# Reading a nanobody interface on 3-demethylubiquinone-9 3-methyltransferase

The nanobody covered a largely helical surface of bacterial 3-demethylubiquinone-9 3-methyltransferase, extending onto neighbouring strands and mixing nonpolar side chains with polar and charged ones. Every complex described here was modelled, so structures and binding outcomes alike are predictions rather than measurements.

Target sequence: MVRHRSAGGRRVLTPPEYTDAVSLEIRCDTQKELDHYWNRLLAGGGREVQCGWLIDRYGVRWQVTPHMLYDLARGDDPEAARRAFTAMMSMVKLDVATLEAAARGD

Starting nanobody: QVQLQESGGGLVQAGGSLRLSCAASGNTDGIGSMGWYRQAPGKEREFVAGIYSRYILYADSVKGRFTISRDNAKNTVYLQMNSLKPEDTAVYYCAAQKAGSPEMYWGQGTQVTVSS

In silico complex, binder last:
């Protein structure tokens, strides 16, 4: 698994843990950055998948995720993380405001 | 829709181990998350552990003692429970969510009883 972080992050390349499949990740600090990469990666024949996943025109699998999800996963409030991850499961492109509202219990 | 069947519950002494399994059947295409909740008598159901896409999450009370894993080929999730305490006594429920849907599917539960 290969990860890419934008806007103050760094790209990370990680090997597959359990399959031959490889995916790339972009961590975004803002919805604007997330929207930008989402649209750019779909251009020219990409396909939306689910939960922040897409497949670009070359068949490369990408995860475009807001950094706040990683903050929740590493944080000390597992109920907030659970609510946000549950909301994430119902999305295609991830929406930061909706994830934050879910984490708060809204 | 999706049917979930838990197994592996039972009676165990404190400090012991159990492994729960939950198999999904029916229309299982697209299950994106699976996890475990528990409910002790007189208490609200509480989250134990879950796999949400590639993220794994544990409740603080079980972190380090419980391990969740998933066999995607069998649509089965496991909960390995080590160092069990009487406080872990509860009915354990499997839950699943299809990716792209807010709907949660639930199993009927399996009893875990930890004696002191």
């Amino acid at each position: 698994m290969v990860r890419h972080r934008s806007a103050g992050g760094r790209r990370v390349l990680t090997p597959p843990e359990y399959t031959d499949a490889v995916s790339l990740e972009i961590r975004c600090d803002t919805q604007k950055e997330l929207d930008h990469y989402w649209n750019r990666l779909l251009a020219g024949g990409g396909r939306e998948v689910q939960c922040g996943w897409l497949i670009d025109r070359y068949g490369v699998r990408w995860q475009v995720t807001p950094h706040m999800l990683y903050d929740l996963a590493r944080g000390d409030d597992p109920e907030a993380a659970r609510r946000a991850f549950t909301a994430m499961m119902s999305m295609v492109k991830l929406d930061v405001a909706t994830l934050e509202a879910a984490a708060r219990g809204d | 829709q999706v049917q979930l069947q838990e197994s592996g519950g039972g009676l165990v002494q404190a400090g012991g181990s159990l492994r729960l399994s939950c198999a999904a059947s029916g229309n299982t295409d697209g299950i994106g998350s699976m996890g475990w909740y528990r409910q002790a008598p007189g208490k609200e159901r509480e989250f134990v552990a879950g796999i949400y896409s590639r993220y794994i999450l544990y409740a603080d009370s079980v972190k380090g003692r419980f391990t969740i894993s998933r066999d995607n080929a069998k649509n089965t999730v496991y909960l390995q429970m080590n160092s069990l305490k009487p406080e872990d006594t509860a009915v354990y429920y499997c839950a699943a969510q299809k990716a792209g849907s807010p709907e949660m599917y639930w199993g009927q539960g399996t009893q875990v009883t930890v004696s002191s």

Numbering runs sequentially along each chain, without an antibody scheme.

At the start, the binder's CDR2 loop laid Y52, Y55 and L57 around target F85, while R54 formed a salt bridge with target E25. CDR1 and CDR3 met target M89, and the framework touched target P78 and R82. Each mutation was made in the baseline, meaning the best binder so far, and compared with it.

## Trial 1: Q to K at position 97

Taken on its own, Q to K at position 97 was predicted to disfavor binding strongly. This CDR3 glutamine had hydrogen-bonded to the backbone of target T86 and rested against M89. The lysine variant could not be placed reliably, so its contacts were unknown. A positive charge may have been hard to accommodate so near the nonpolar methionine.

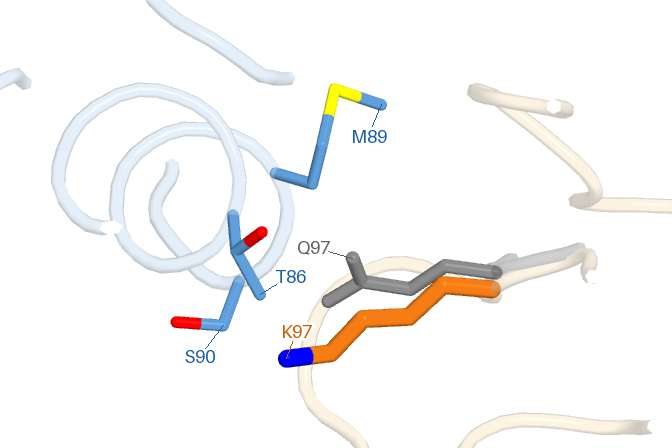
Q to K at position 97, overlaid on the earlier pose, with the old side chain gray, the new one orange, and target T86, M89 and S90 blue. Dashes in these pictures mark polar contacts in a single prediction; a bond that most other predictions lack is treated as absent in the text.

## Trial 2: K to R at position 98

With K to R at position 98, the binder was predicted to hold the target about as tightly. Both side chains only grazed target M89, and the baseline stayed.

Elsewhere, binder Y37 left target R82, and binder Q97 lost its hydrogen bond to target T86. That suggested the loss of this bond alone did not explain trial 1.

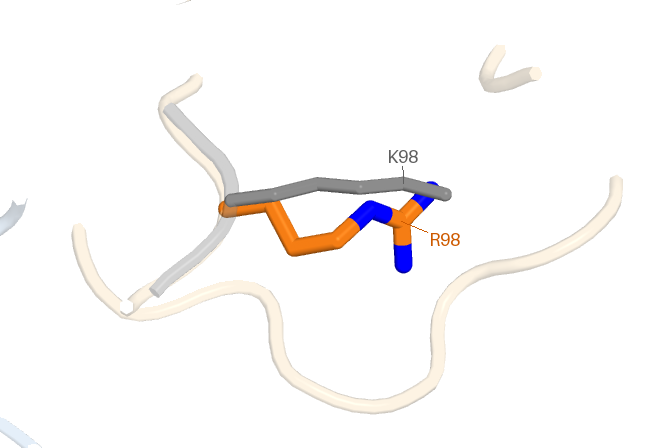
K to R at position 98, with no target residue near enough to draw.

## Trial 3: Y to R at position 52

Once Y to R at position 52 was in the sequence, predicted affinity was far lower. The CDR2 tyrosine had lain against target F85 and M89, whereas arginine gave no dependable binding arrangement. A flexible, charged side chain was probably a poor substitute for a ring on this greasy patch.

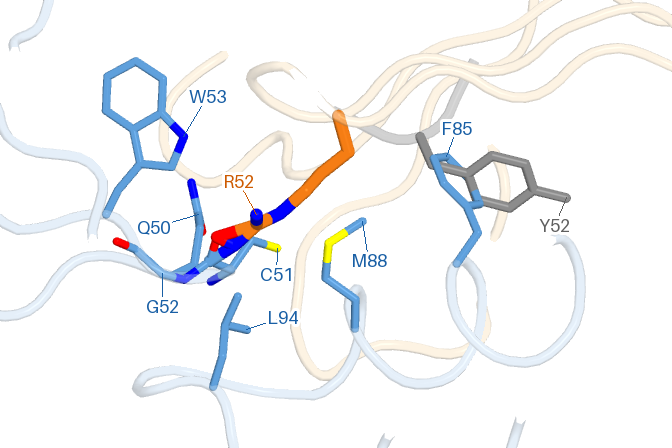
Y to R at position 52, with target residues including W53, F85 and M88.

## Trial 4: Y to F at position 52

The variant with Y to F at position 52 showed essentially unchanged binding in the model. Phenylalanine kept the contacts with target F85 and M89. Since it lacks only tyrosine's hydroxyl, the ring appeared to be the useful part. The baseline retained tyrosine.

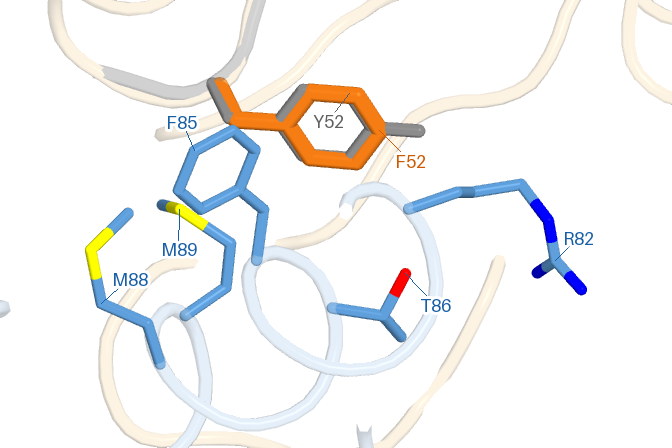
Y to F at position 52, near target F85, M88 and M89.

## Trial 5: S to V at position 53

The binder was changed by S to V at position 53, and what followed was enhanced predicted binding. The CDR2 serine had only brushed target W53, M88 and M89, while valine settled against C51 and M89. Trading a hydroxyl for a branched hydrocarbon probably filled this nonpolar space better. V53 was carried forward in the new baseline.

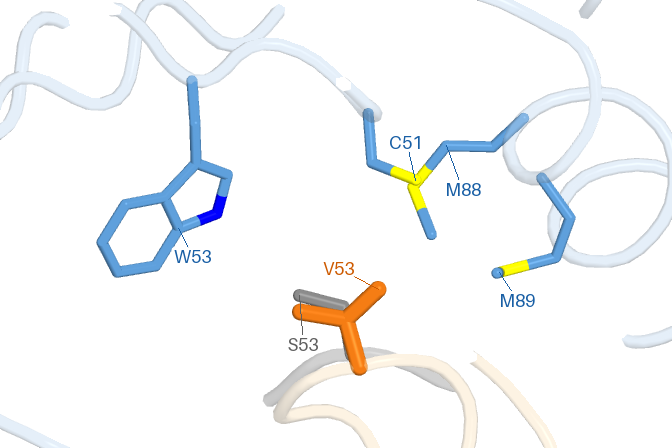
S to V at position 53, with target C51, W53, M88 and M89.

## Trial 6: A to L at position 99

By itself, A to L at position 99 appeared neutral for computed binding. In CDR3, alanine had touched target Q50, and leucine reached P15, C51 and M89 as well. The contacts did not explain why the wider reach brought no gain. Alanine stayed.

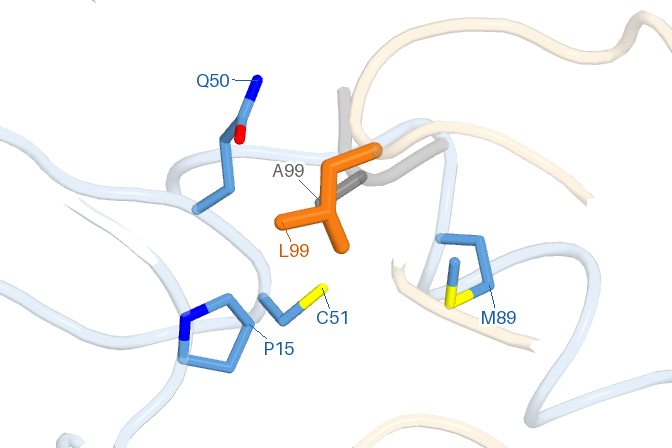
A to L at position 99, with target P15, Q50, C51 and M89.

## Trial 7: Y to R at position 55

With Y to R at position 55, the binder was expected to bind less tightly. Tyrosine had leaned on target F85 and M88. Arginine kept F85 and lost M88, while adding a salt bridge to target E25 and both a hydrogen bond and packing with Y70.

Polar groups must shed water to pair up, so the new bonds may not have repaid that cost and the loss of the ring. The mutation was dropped.

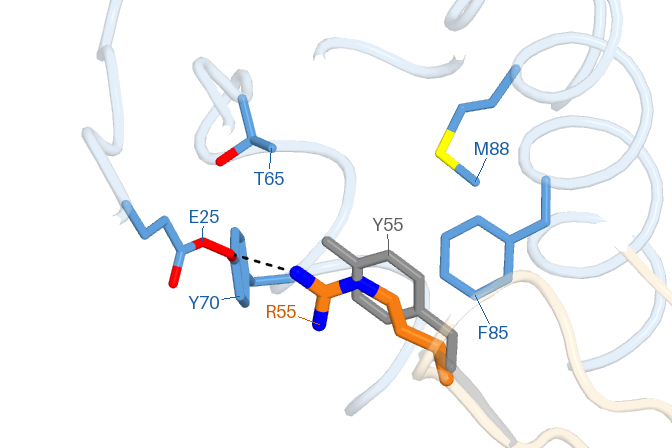
Y to R at position 55, among target E25, Y70, F85 and M88.

## Trial 8: L to M at position 57

Once L to M at position 57 was introduced, computed affinity was lower. Leucine had fitted against target A81, R82 and F85 along a helix, but the methionine variant had no trustworthy placement. Both residues are hydrophobic, so leucine's branched, less flexible shape may have mattered.

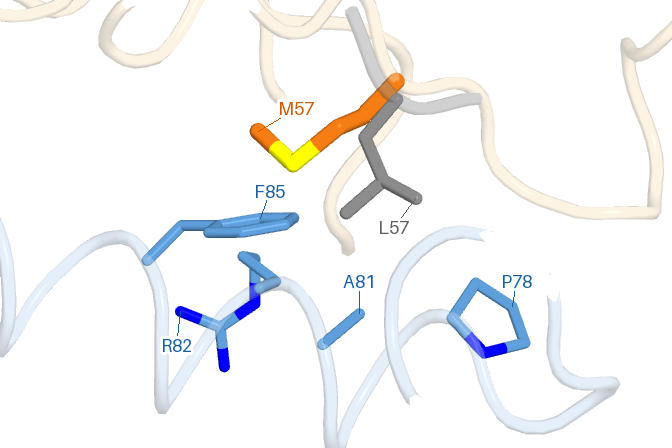
L to M at position 57, overlaid on the earlier pose beside target P78, A81, R82 and F85.

## Trial 9: L to V at position 57

The variant carrying L to V at position 57 showed poorer predicted binding. Valine kept target A81 and F85, gained P78 and lost R82, and the binder shifted on the target. Valine may have been too short to span the same surface. Together with trial 8, this pointed to a preference for leucine's particular shape, and L57 remained.

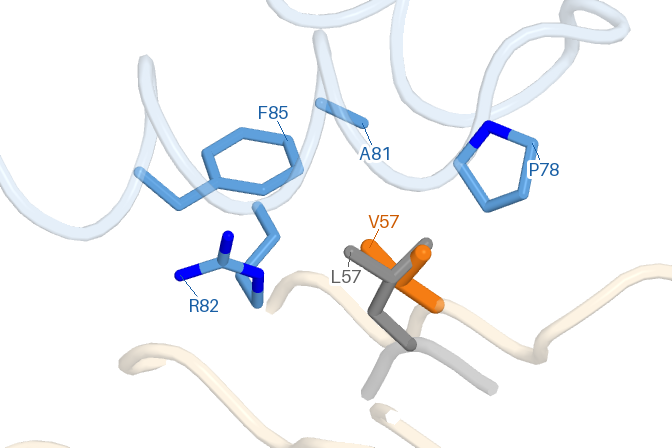
L to V at position 57, with target P78, A81, R82 and F85.

## Trial 10: Y to F at position 55

The binder received Y to F at position 55, and the predicted result was stronger binding. Phenylalanine kept tyrosine's contacts with target F85 and M88 and added L69, Y70 and A73. Binder V53 also gained contact with target M88.

Without a hydroxyl needing water or a bonding partner, the ring could probably nestle more closely among these helical residues. F55 joined V53 in the baseline.

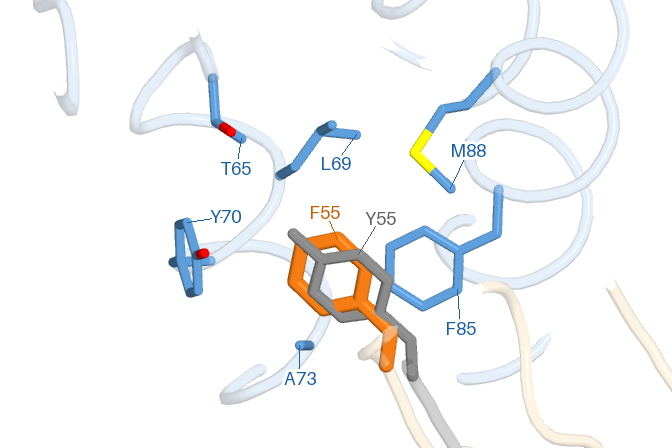
Y to F at position 55, among target L69, Y70, A73, F85 and M88.

## Trial 11: A to M at position 99

Taken alone, A to M at position 99 made little difference to modelled binding. Methionine kept alanine's contact with target Q50 and added C51 and M89, but binder Y52 lost touch with target M89. Those changes may have cancelled, although leucine's similar result suggested that extra bulk here simply offered little. The baseline was unchanged.

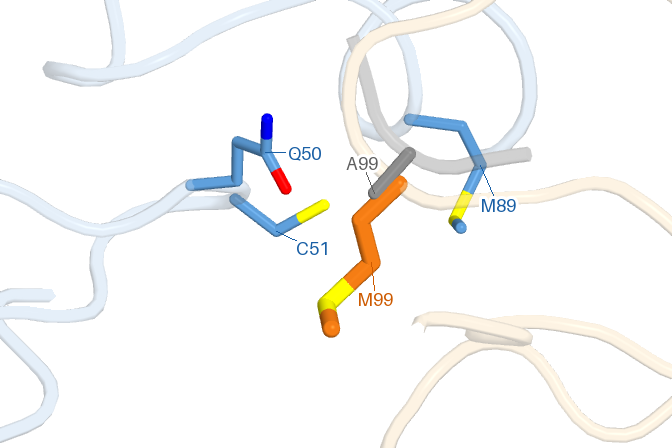
A to M at position 99, with target Q50, C51 and M89.

## Trial 12: Y to R at position 52

With Y to R at position 52, now alongside V53 and F55, the binder was predicted to bind far less tightly. Tyrosine had still been resting on target F85 and M89, and arginine again left the complex without a credible arrangement. Better packing nearby apparently could not make up for the missing ring.

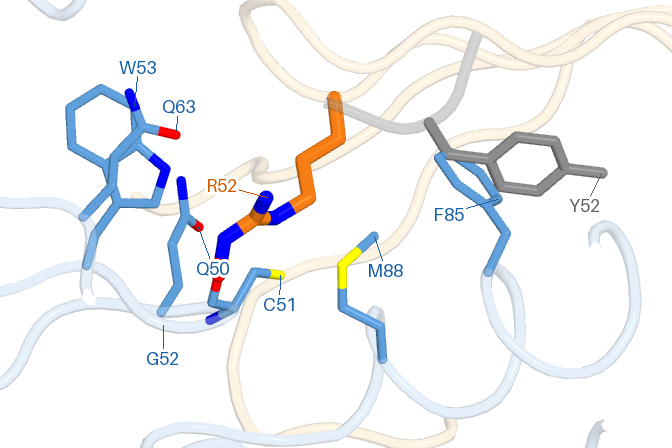
Y to R at position 52, with target residues including W53, Q63, F85 and M88.

## Trial 13: R to K at position 54

Once R to K at position 54 was in place, predicted affinity was higher. Arginine had formed a salt bridge with target E25 and hydrogen bonds with Q63 and Y70. Lysine preserved the bridge and the Q63 bond, hydrogen-bonded to T65 instead of Y70, and extended its packing from Q63 to T65 and Y70.

Its compact charged tip may have suited these polar strand residues better than arginine's broad one. K54 entered the baseline.

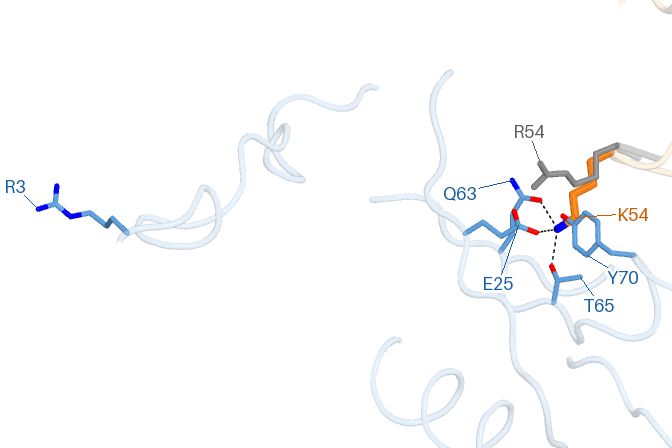
R to K at position 54, with target R3, E25, Q63, T65 and Y70.

## Trial 14: F to Q at position 55

The variant with F to Q at position 55 showed weaker computed binding. Phenylalanine had contacted target T65, L69, Y70, F85 and M88, whereas glutamine met only A73 and F85. Binder V53 also lost target M88, and binder K54 lost its salt bridge to target E25 and hydrogen bond to Q63.

New contacts from binder Y37, K54 and L57 to target R82, W53 and A73, respectively, did not compensate. The ring probably helped position its neighbours, and it stayed.

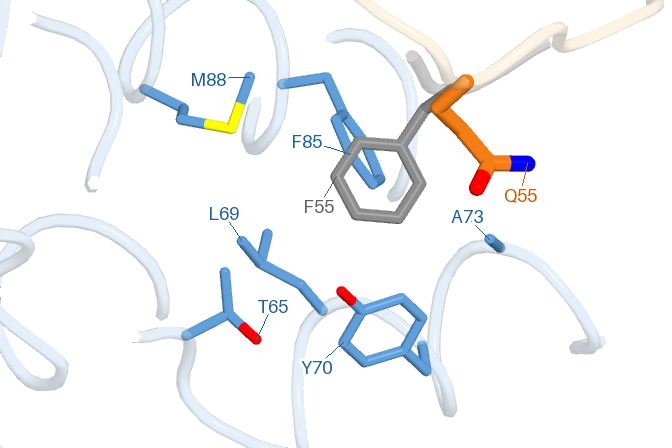
F to Q at position 55, among target L69, Y70, A73, F85 and M88.

## Trial 15: Y to A at position 52

The binder was altered by Y to A at position 52, and severe impairment of predicted binding followed. Tyrosine had sat against target F85 in this baseline, while the alanine variant could not be positioned with confidence. Alanine adds no charge, so loss of the ring was the simplest explanation covering both this result and the arginine trials.

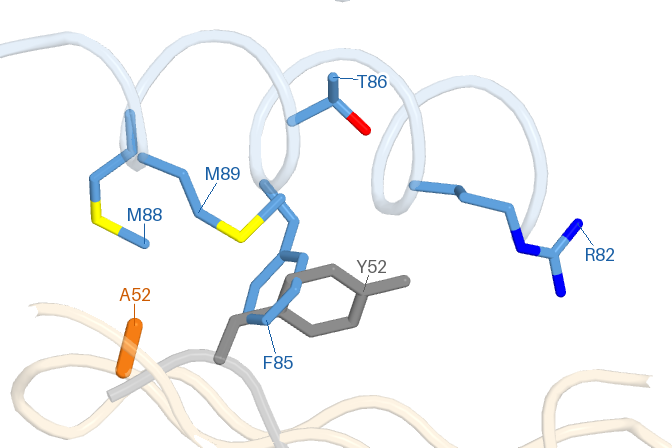
Y to A at position 52, near target F85, M88 and M89.

## Trial 16: P to S at position 102

On its own, P to S at position 102 was predicted to be roughly neutral for binding. The CDR3 proline had only skimmed target S90, and serine made no lasting contact. This peripheral position seemed to contribute little, and the baseline kept proline.

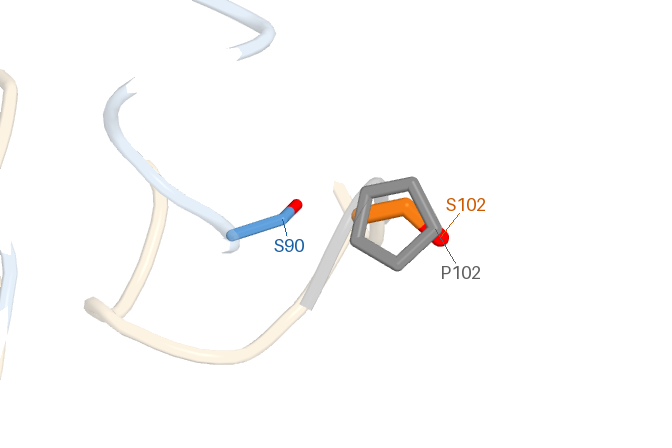
P to S at position 102, with target S90.

## Trial 17: G to D at position 32

With G to D at position 32, the binder was expected to hold the target much less tightly. This CDR1 glycine had made only glancing contact with target M89, and aspartate yielded no reliable complex, so contacts alone did not explain the drop. A charged side chain may have crowded the nonpolar surface, or the loop may have needed glycine's backbone freedom. The mutation was not kept.

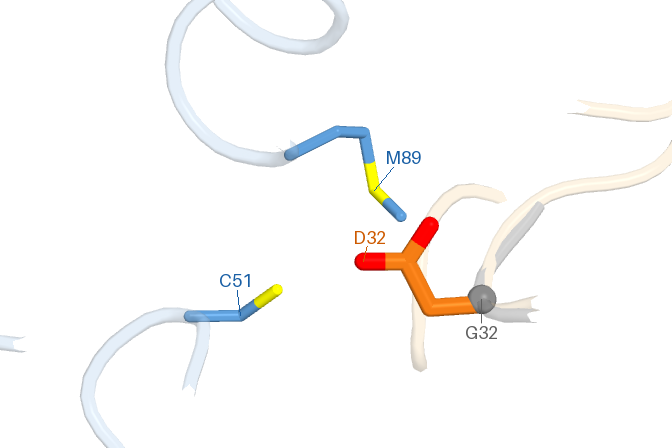
G to D at position 32, overlaid on the earlier pose beside target C51 and M89.

## The resulting design

The best design combined S to V at position 53, R to K at position 54 and Y to F at position 55, all in CDR2. Its predicted binding was far better than the starting nanobody's, with moderate confidence in the modelled interface.

Final nanobody: QVQLQESGGGLVQAGGSLRLSCAASGNTDGIGSMGWYRQAPGKEREFVAGIYVKFILYADSVKGRFTISRDNAKNTVYLQMNSLKPEDTAVYYCAAQKAGSPEMYWGQGTQVTVSS

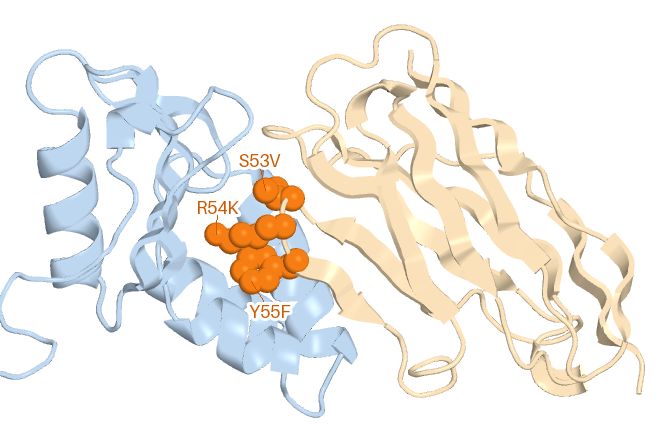
The whole final complex, with the target pale blue, the binder pale orange and side chains that differ from the start as orange spheres.

## What this target wants from a binder

The predictions favored an interface carried by CDR2, with closely fitted nonpolar side chains around target F85 and M88. On the binder, that meant an aromatic ring at 52, valine at 53, phenylalanine at 55 and leucine at 57. Beside them, lysine at 54 was preferred over arginine for meeting target E25, Q63 and T65.

They also favored keeping binder G32 and Q97 near target M89, although only a charged replacement was tried for each. Larger hydrophobic residues at binder position 99, arginine at 98 and serine at 102 offered no predicted gain. The changes to avoid were removing the ring at 52, putting a polar or charged side chain in place of the ring at 55, reshaping the leucine at 57, and introducing aspartate at 32 or lysine at 97.